Editing a minibinder against a Sulfolobaceae metallophosphoesterase

The target is a metallophosphoesterase from Sulfolobaceae.

Target sequence: MQVVGLGDVECPQHIINFKGILGEMEGITARKYLETNNLIITKLLDLSSDFSTPFVIVHEPPYGVGTGKILNVNVGSRLTRSRILAYRPKVVFHGHSEVQREVYFNETKVISIGSGFLGQFVIYQGEGKYIYINLND

Starting binder sequence: QKKISFFLFLNNFGPRKISSPYKRSKEVNVKGMTIRITQEATKEGGKWRLRITITYPDGSKQVMEQTIPAQ

Here is the predicted structure of the unmutated complex.
């Protein structure tokens, strides 16, 4: 199975079949590994990180949508929010949140995949179809 | 039915508080294929090793490992 990191993956070299996007917390070693091996993606299948397709992956939650929570505090990016409002994608998957949650922001489905530390994942099946996984529920 | 492409989305942001070893698993059906996803935390020196294993119906495995400072 292809693994797609939505940022803040610290040791991507220990993950077979890894590609992804960057977050804020990657160390220089992890960033250099991803760059040197061409593992940073803009597009993969029908996904994009540049909003060029209807199914989008980003690192940060959009500001004010309620899918981003850290230590029970709402978090979000105004840039992510603005890009959703401008491009109107069908589905946006994001990281940088401790909650696994799905919210409609206008017509866009915004999905926090949750935290891998908490046993929370999403399997993307293509064409905007996905499965939530929570090993602790 | 040709090539089925599916991806595991991974994000490692969140609380890093592991107090004891654990192992949890769940079977998941993905496009008619039943896989088992297992997450196991084991202590190794001053660090926690998190291992995620995907087990396919034929018994083959894909392993992902991450480390967290013990605290």
């Amino acid at each position: 199975m292809q693994v797609v990191g939505l940022g803040d993956v610290e040791c991507p070299q220990h993950i077979i079949n890894f590609k992804g996007i960057l977050g804020e917390m990657e160390g220089i070693t992890a960033r250099k590994y991803l760059e040197t091996n061409n593992l940073i993606i803009t597009k993969l299948l029908d996904l994009s990180s540049d909003f060029s397709t209807p199914f989008v992956i980003v690192h940060e939650p959009p500001y004010g949508v309620g899918t981003g929570k850290i230590l029970n505090v709402n978090v979000g990016s105004r840039l992510t929010r603005s890009r959703i409002l401008a491009y109107r994608p069908k589905v946006v998957f994001h990281g940088h949140s401790e909650v696994q949650r799905e919210v409609y922001f206008n017509e866009t489905k915004v999905i926090s995949i949750g935290s891998g530390f908490l046993g929370q994942f999403v399997i993307y099946q293509g064409e905007g179809k996905y499965i939530y996984i929570n090993l602790n529920d | 039915q040709k090539k089925i492409s599916f991806f595991l989305f991974l994000n490692n942001f969140g609380p890093r508080k592991i107090s004891s070893p654990y192992k949890r698993s769940k079977e998941v059906n993905v496009k008619g294929m039943t896989i088992r996803i297992t997450q196991e935390a084991t202590k190794e020196g001053g660090k926690w090793r998190l291992r995620i294993t995907i087990t396919y119906p034929d018994g083959s495995k894909q392993v992902m490992e991450q480390t967290i400072p013990a605290q």

Every structure and every effect on binding described here is a computational prediction, not a measurement.

Round 1. Is binding preserved when the binder carries Phe13 to His and Arg24 to Asn?

Result: Yes, predicted binding is essentially preserved. His13 keeps the old ring's contacts with target Ile70 and His96, and its backbone adds a hydrogen bond to target Ser115. Asn24, like the arginine, touches target Leu135 and hydrogen-bonds to Asn136. The replacements seem to do much the same jobs, and the starting design remains the baseline, the best design so far.

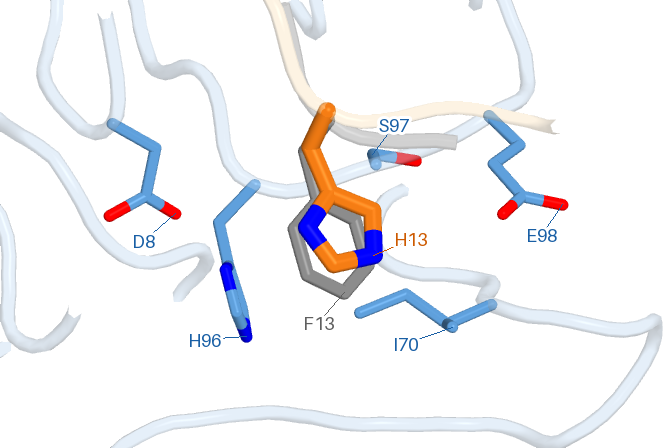
Phe13 to His near target Ile70 and His96, with the old side chain gray, the new one orange and target residues blue. Throughout, dashed lines are the polar contacts of just the one model drawn; the description keeps to bonds found in a majority of the models.

Round 2. Is the variant with Phe13 to Leu and Met64 to Leu predicted to be the better binder?

Result: No, it is predicted to be comparable. Leu13 still meets target Ile70 and His96, and also reaches Ser97 and Glu98. On the binder's fifth strand, Leu64 takes over methionine's place against target Val3 and Ile15. Leucine appears to supply enough nonpolar surface at both sites, but neither edit is kept.

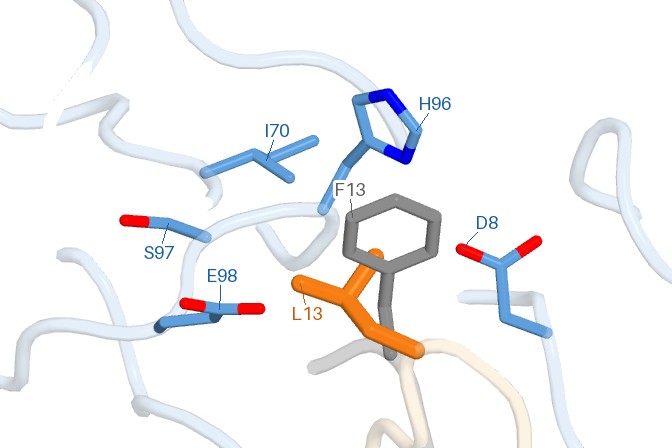
Phe13 to Leu, with target Ile70, His96, Ser97 and Glu98.

Round 3. How would Phe7 to Leu change the interaction with the target?

Result: It likely wouldn't change predicted binding. On the binder's first strand, Phe7 lies in a mostly hydrophobic target patch that includes Val4, Leu44, Leu45, Leu47 and Tyr124. The smaller leucine loses Leu47 but keeps the rest, including the backbone hydrogen bond to Tyr124, which may explain the tolerance. The baseline stays.

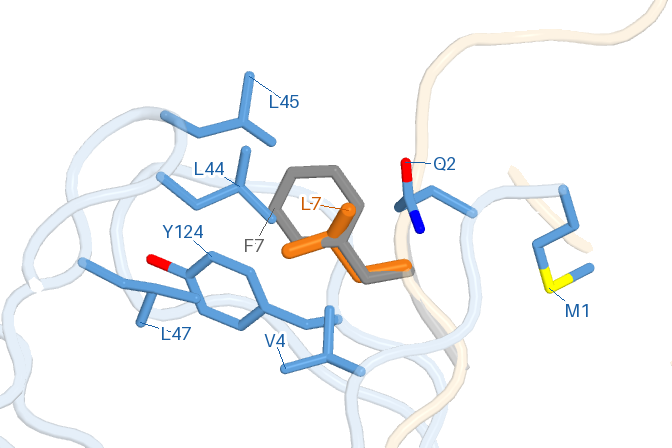
Phe7 to Leu, among target Val4, Leu44, Leu45, Leu47 and Tyr124.

Round 4. Is binding preserved with Leu50 to Arg and Ile54 to Val?

Result: Yes, it is predicted to hold about level. Both edits sit on the binder's fourth strand. Arg50 rests against target Phe117 as leucine does, plausibly using the nonpolar stem of its side chain, and Val54 still reaches target Met1. Binder Asn12 gains backbone hydrogen bonds to target Gly7 and Asp8 without evident benefit. Both edits are set aside.

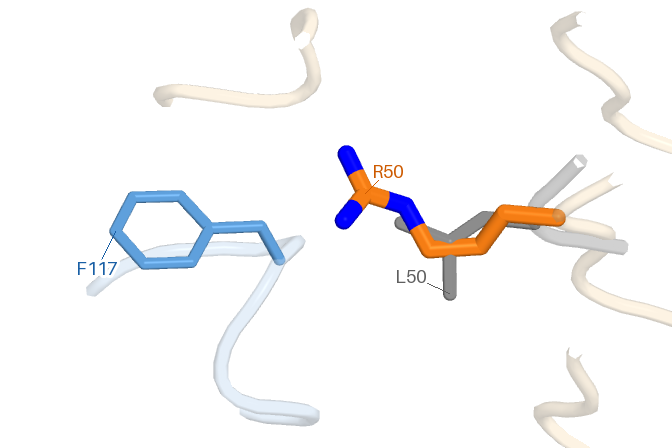
Leu50 to Arg, beside target Phe117.

Round 5. Is the Ile37 to Gln variant predicted to be the better binder?

Result: No, it is predicted to be far worse. Ile37, on the binder's third strand, sits against target Ile133 and Leu135. With glutamine there, the binder cannot be placed reliably on the target, so there are no new contacts to read. A likely cause is the cost of burying a polar amide against hydrophobic side chains. The baseline keeps Ile37.

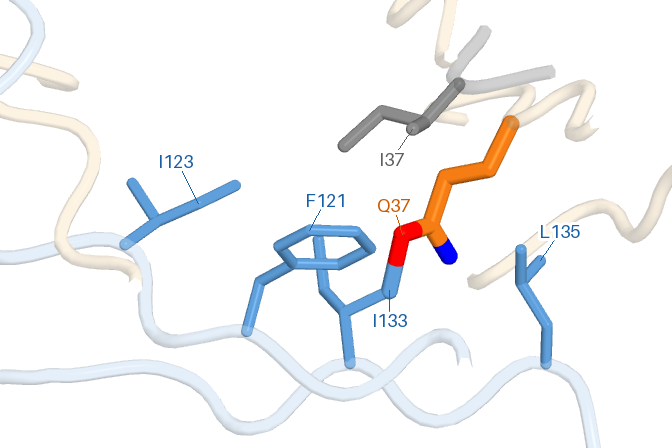
Ile37 to Gln, with target Phe121, Ile123, Ile133 and Leu135.

Round 6. How would Ser25 to Gln change the interaction?

Result: It is expected to make little difference. Serine on the binder's second strand only grazes target Leu135, and the longer glutamine does no more. The position seems too peripheral for this swap to matter, and the edit is dropped.

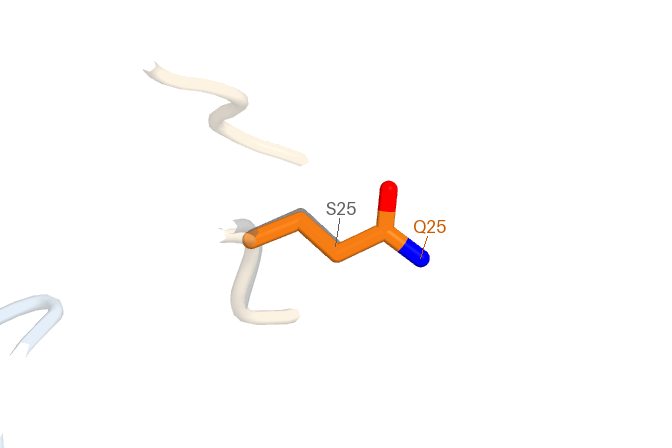
Ser25 to Gln, with no target residue near enough to draw.

Round 7. Is binding preserved in the Ile37 to Phe variant?

Result: Yes, modelled binding is about the same. Phe37 retains the contacts with target Ile133 and Leu135 and extends to Ile123. Taken with the glutamine result, this suggests that the site needs a hydrophobic side chain and accepts extra bulk without rewarding it. Ile37 stays.

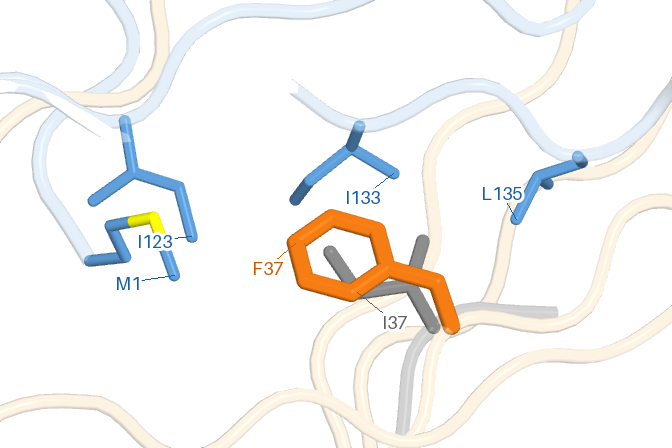
Ile37 to Phe, with target Ile123, Ile133 and Leu135.

Round 8. Is the variant with Asn11 to His and Glu65 to Asp predicted to bind better?

Result: No, the prediction is comparable. In the loop after the binder's first strand, His11 reproduces asparagine's hydrogen bonds to the backbone of target His96 and Gly114, so it appears to be a fair substitute. Asp65, like the glutamate, only brushes the target around His14 and Ile15. The baseline is unchanged.

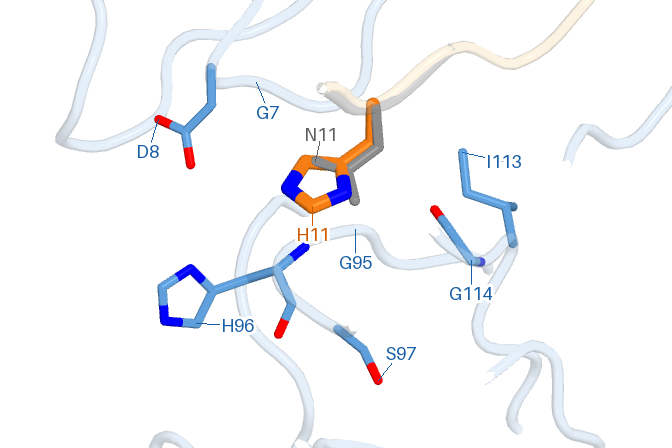
Asn11 to His, near target Gly95, His96, Ile113 and Gly114.

Round 9. How would Asn11 to Ser and Ile52 to Val change the interaction?

Result: They are predicted to strengthen it. Ser11 keeps the hydrogen bond to the backbone of target His96, trades the one to Gly114 for Gly7, and now touches Leu6. Neighbouring binder Asn12 gains hydrogen bonds to target Gly7 and Ser115, while Val52 keeps isoleucine's contact with target Phe121. Smaller side chains may let the binder settle differently, though the credit cannot be divided between the edits. Both enter the new baseline.

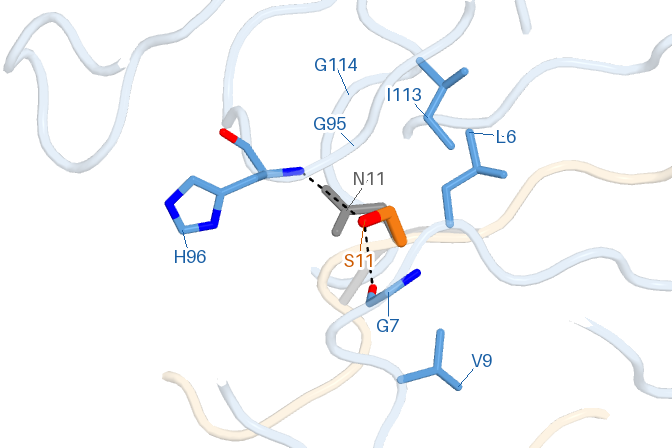
Asn11 to Ser, near target Leu6, Gly7, His96 and Gly114.

Round 10. Is binding preserved with Pro15 to Glu and Thr38 to Arg?

Result: Yes, the prediction is essentially unchanged. Pro15, in the binder's loop, touches target Glu10, whereas Glu15 finds no lasting partner. Binder position 38 skims target Leu135 with either side chain. Neither position seems to carry much of this interface, and neither edit goes forward.

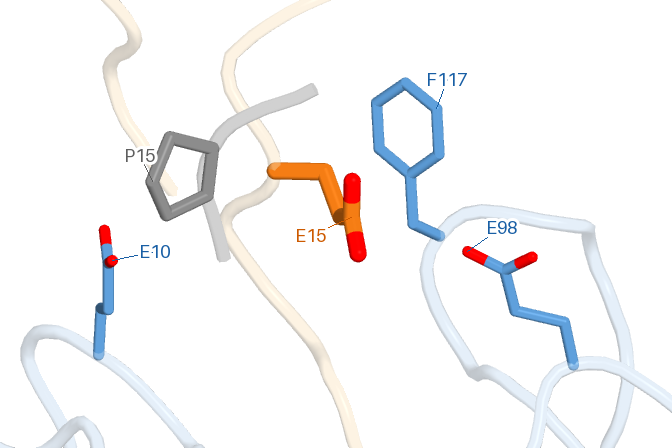
Pro15 to Glu, with target Glu10, Glu98 and Phe117.

Round 11. Is the variant with Phe13 to Ile and Arg24 to Thr predicted to be the better binder?

Result: No, it is predicted to be similar. In this baseline, Phe13 lies against target Val9 and Gly116, with backbone hydrogen bonds to Asp8 and Glu10. Ile13 instead meets target Ile70, His96, Ser97 and Glu98. Thr24 bonds to the backbone of target Leu135 in place of arginine's bond to Asn136. The exchanges appear to balance, and the baseline stands.

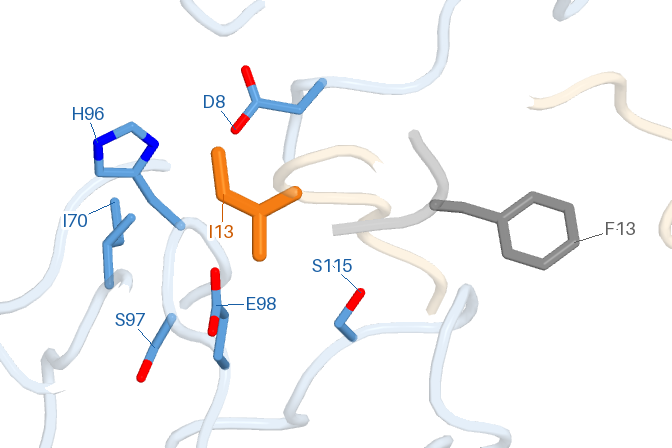
Phe13 to Ile near target Ile70, His96 and Glu98, with the old binder laid onto the new pose.

Round 12. How would Gln39 to Arg change the interaction?

Result: It is predicted to weaken it. From the binder's third strand, Gln39 hydrogen-bonds to the backbone of target Gly116, Phe117 and Gly119. Arginine loses the Gly119 bond, and binder Ile18 loses contact with target Phe117. A compact amide that can both donate and accept hydrogen bonds probably fits this target loop better than a long, charged donor. Gln39 stays.

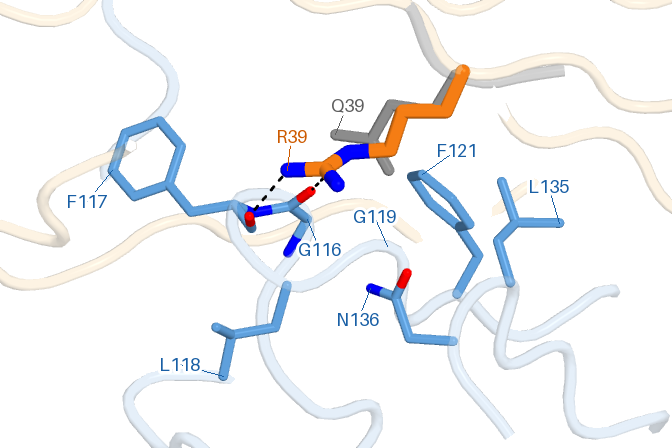
Gln39 to Arg, beside target Gly116, Phe117 and Gly119.

Round 13. Is binding preserved in the Ser11 to Ala variant?

Result: Yes, computed binding is essentially preserved. Removing the hydroxyl removes the hydrogen bonds to target Gly7 and His96, yet alanine still fits against Leu6 and Ile113 and keeps the backbone bond to Gly116. Serine's side-chain bonds therefore look dispensable, and are unlikely to explain the gain in round 9. The baseline retains Ser11.

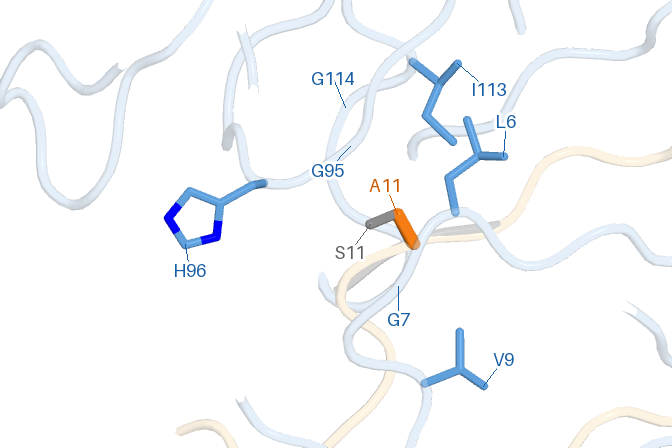
Ser11 to Ala, near target Leu6, Gly7, His96 and Ile113.

Round 14. Is the variant with Phe7 to Leu and Phe9 to Trp predicted to be the better binder?

Result: Yes, it is predicted to be better, and the pose shifts. Leu7 leaves target Leu44 and Leu45 for the site Phe9 vacates, against target Val4, Phe93, Ile113, Val122 and Tyr124. Trp9 moves on to target His59, Gly95, His96, Ser97 and Ser115, and makes the backbone bond to target Gly116 that belongs to binder Ser11 in the old pose.

In effect, the strand slides by two residues. Leucine fills the hydrophobic site, while tryptophan's broad ring, with its polar NH, plausibly suits the more polar one. Phe7 to Leu alone is neutral in round 3, which points toward tryptophan, but that test uses another baseline and Trp9 is not tried alone. Both edits are carried forward.

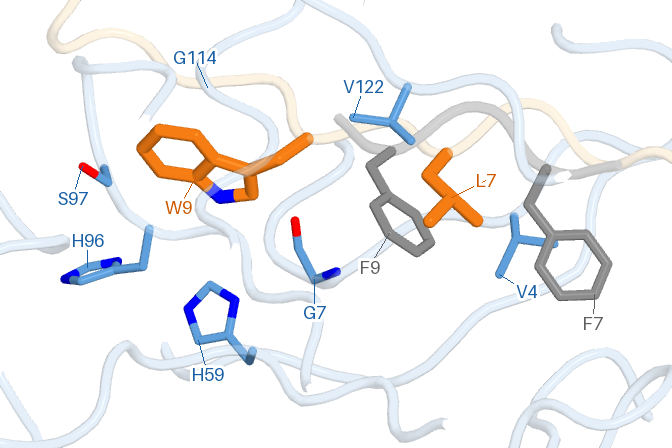
Phe9 to Trp and Phe7 to Leu near target Val4, His59, His96 and Val122, with the old binder laid onto the new pose.

Round 15. How would Ile4 to Pro change the interaction?

Result: It is expected to weaken it. Ile4, early in the binder's first strand, touches target Met1, while Pro4 meets target Leu45 instead. Farther off, binder Pro15 and Arg16 lose their respective contacts with target Phe117 and Leu71. Proline lacks a backbone NH and fits poorly in strands, so it may disturb the pairing with the target. The baseline keeps Ile4.

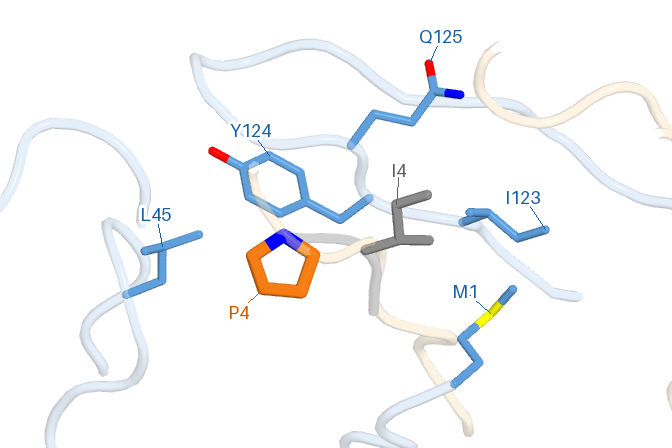
Ile4 to Pro, with target Met1, Leu45 and Tyr124.

Round 16. Is binding preserved in the Phe13 to Pro variant?

Result: Predicted binding is preserved and improved. Phe13 touches target Ile70 in this baseline, while Pro13 lies against target Phe117, taking that contact over from binder Pro15. Binder Trp9 now reaches target Ile70 and Glu98 and hydrogen-bonds to Asp8. In a loop, proline's rigidity and smaller size may help the tryptophan seat more fully. The edit joins the baseline.

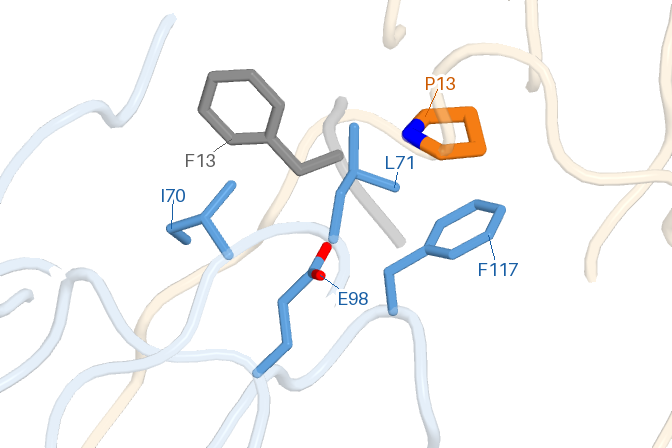
Phe13 to Pro, with target Ile70, Leu71, Glu98 and Phe117.

Round 17. On this baseline, is the Gln39 to Arg variant predicted to be the better binder?

Result: No, it is predicted to be far worse. Arg39 keeps the hydrogen bond to the backbone of target Phe117 but loses those to Gly116 and Gly119, reaching Leu118 and Asn136 instead. The pose shifts, and binder Ile4 loses its hold on target Met1 and Gln2. As in round 12, glutamine seems to anchor the binder in a way arginine cannot. The edit is rejected.

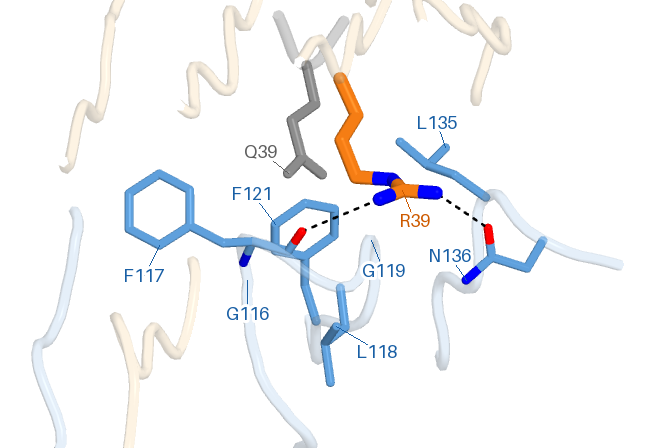
Gln39 to Arg, with target Gly116, Phe117, Leu118, Gly119 and Asn136.

The best design overall comes from round 16 and carries Phe7 to Leu, Phe9 to Trp, Asn11 to Ser, Phe13 to Pro and Ile52 to Val. It is predicted to be far better than the start, and its interface is modelled with confidence.

Final binder sequence: QKKISFLLWLSNPGPRKISSPYKRSKEVNVKGMTIRITQEATKEGGKWRLRVTITYPDGSKQVMEQTIPAQ

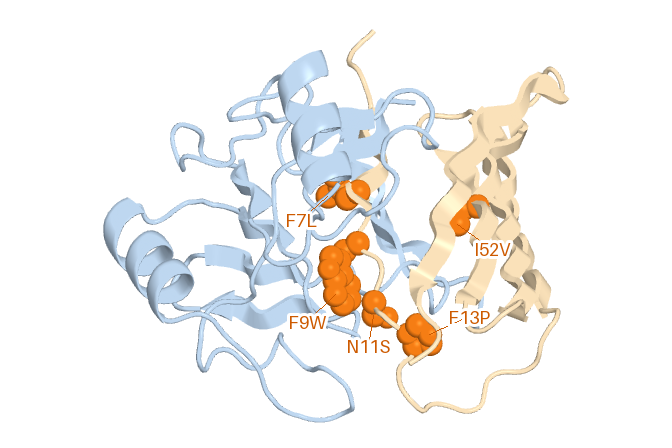
The final complex, with the target pale blue, the binder pale orange and side chains that differ from the start as orange spheres.

The predictions favor a binder whose first strand pairs with the target's backbone on both sides, along Gln2, Val4 and Leu6 and along Val122 and Tyr124. That strand presents hydrophobic side chains at binder Ile4, Phe6, Leu7 and Leu8. Beyond it, they favor a large ring that can donate a hydrogen bond, Trp9, near target Asp8 and His96, followed by a loop with a small Ser11 and a rigid Pro13.

Elsewhere, they favor a hydrophobic residue at binder position 37, against target Ile133 and Leu135, and glutamine at 39, bonded to the target backbone around Gly116. Binder positions 24, 25, 38 and 65 look forgiving, though they are tested only before the strand slides. The edits to avoid are a polar amide at 37, arginine at 39 and proline at strand position 4. Extra contacts alone do not reliably improve predicted binding.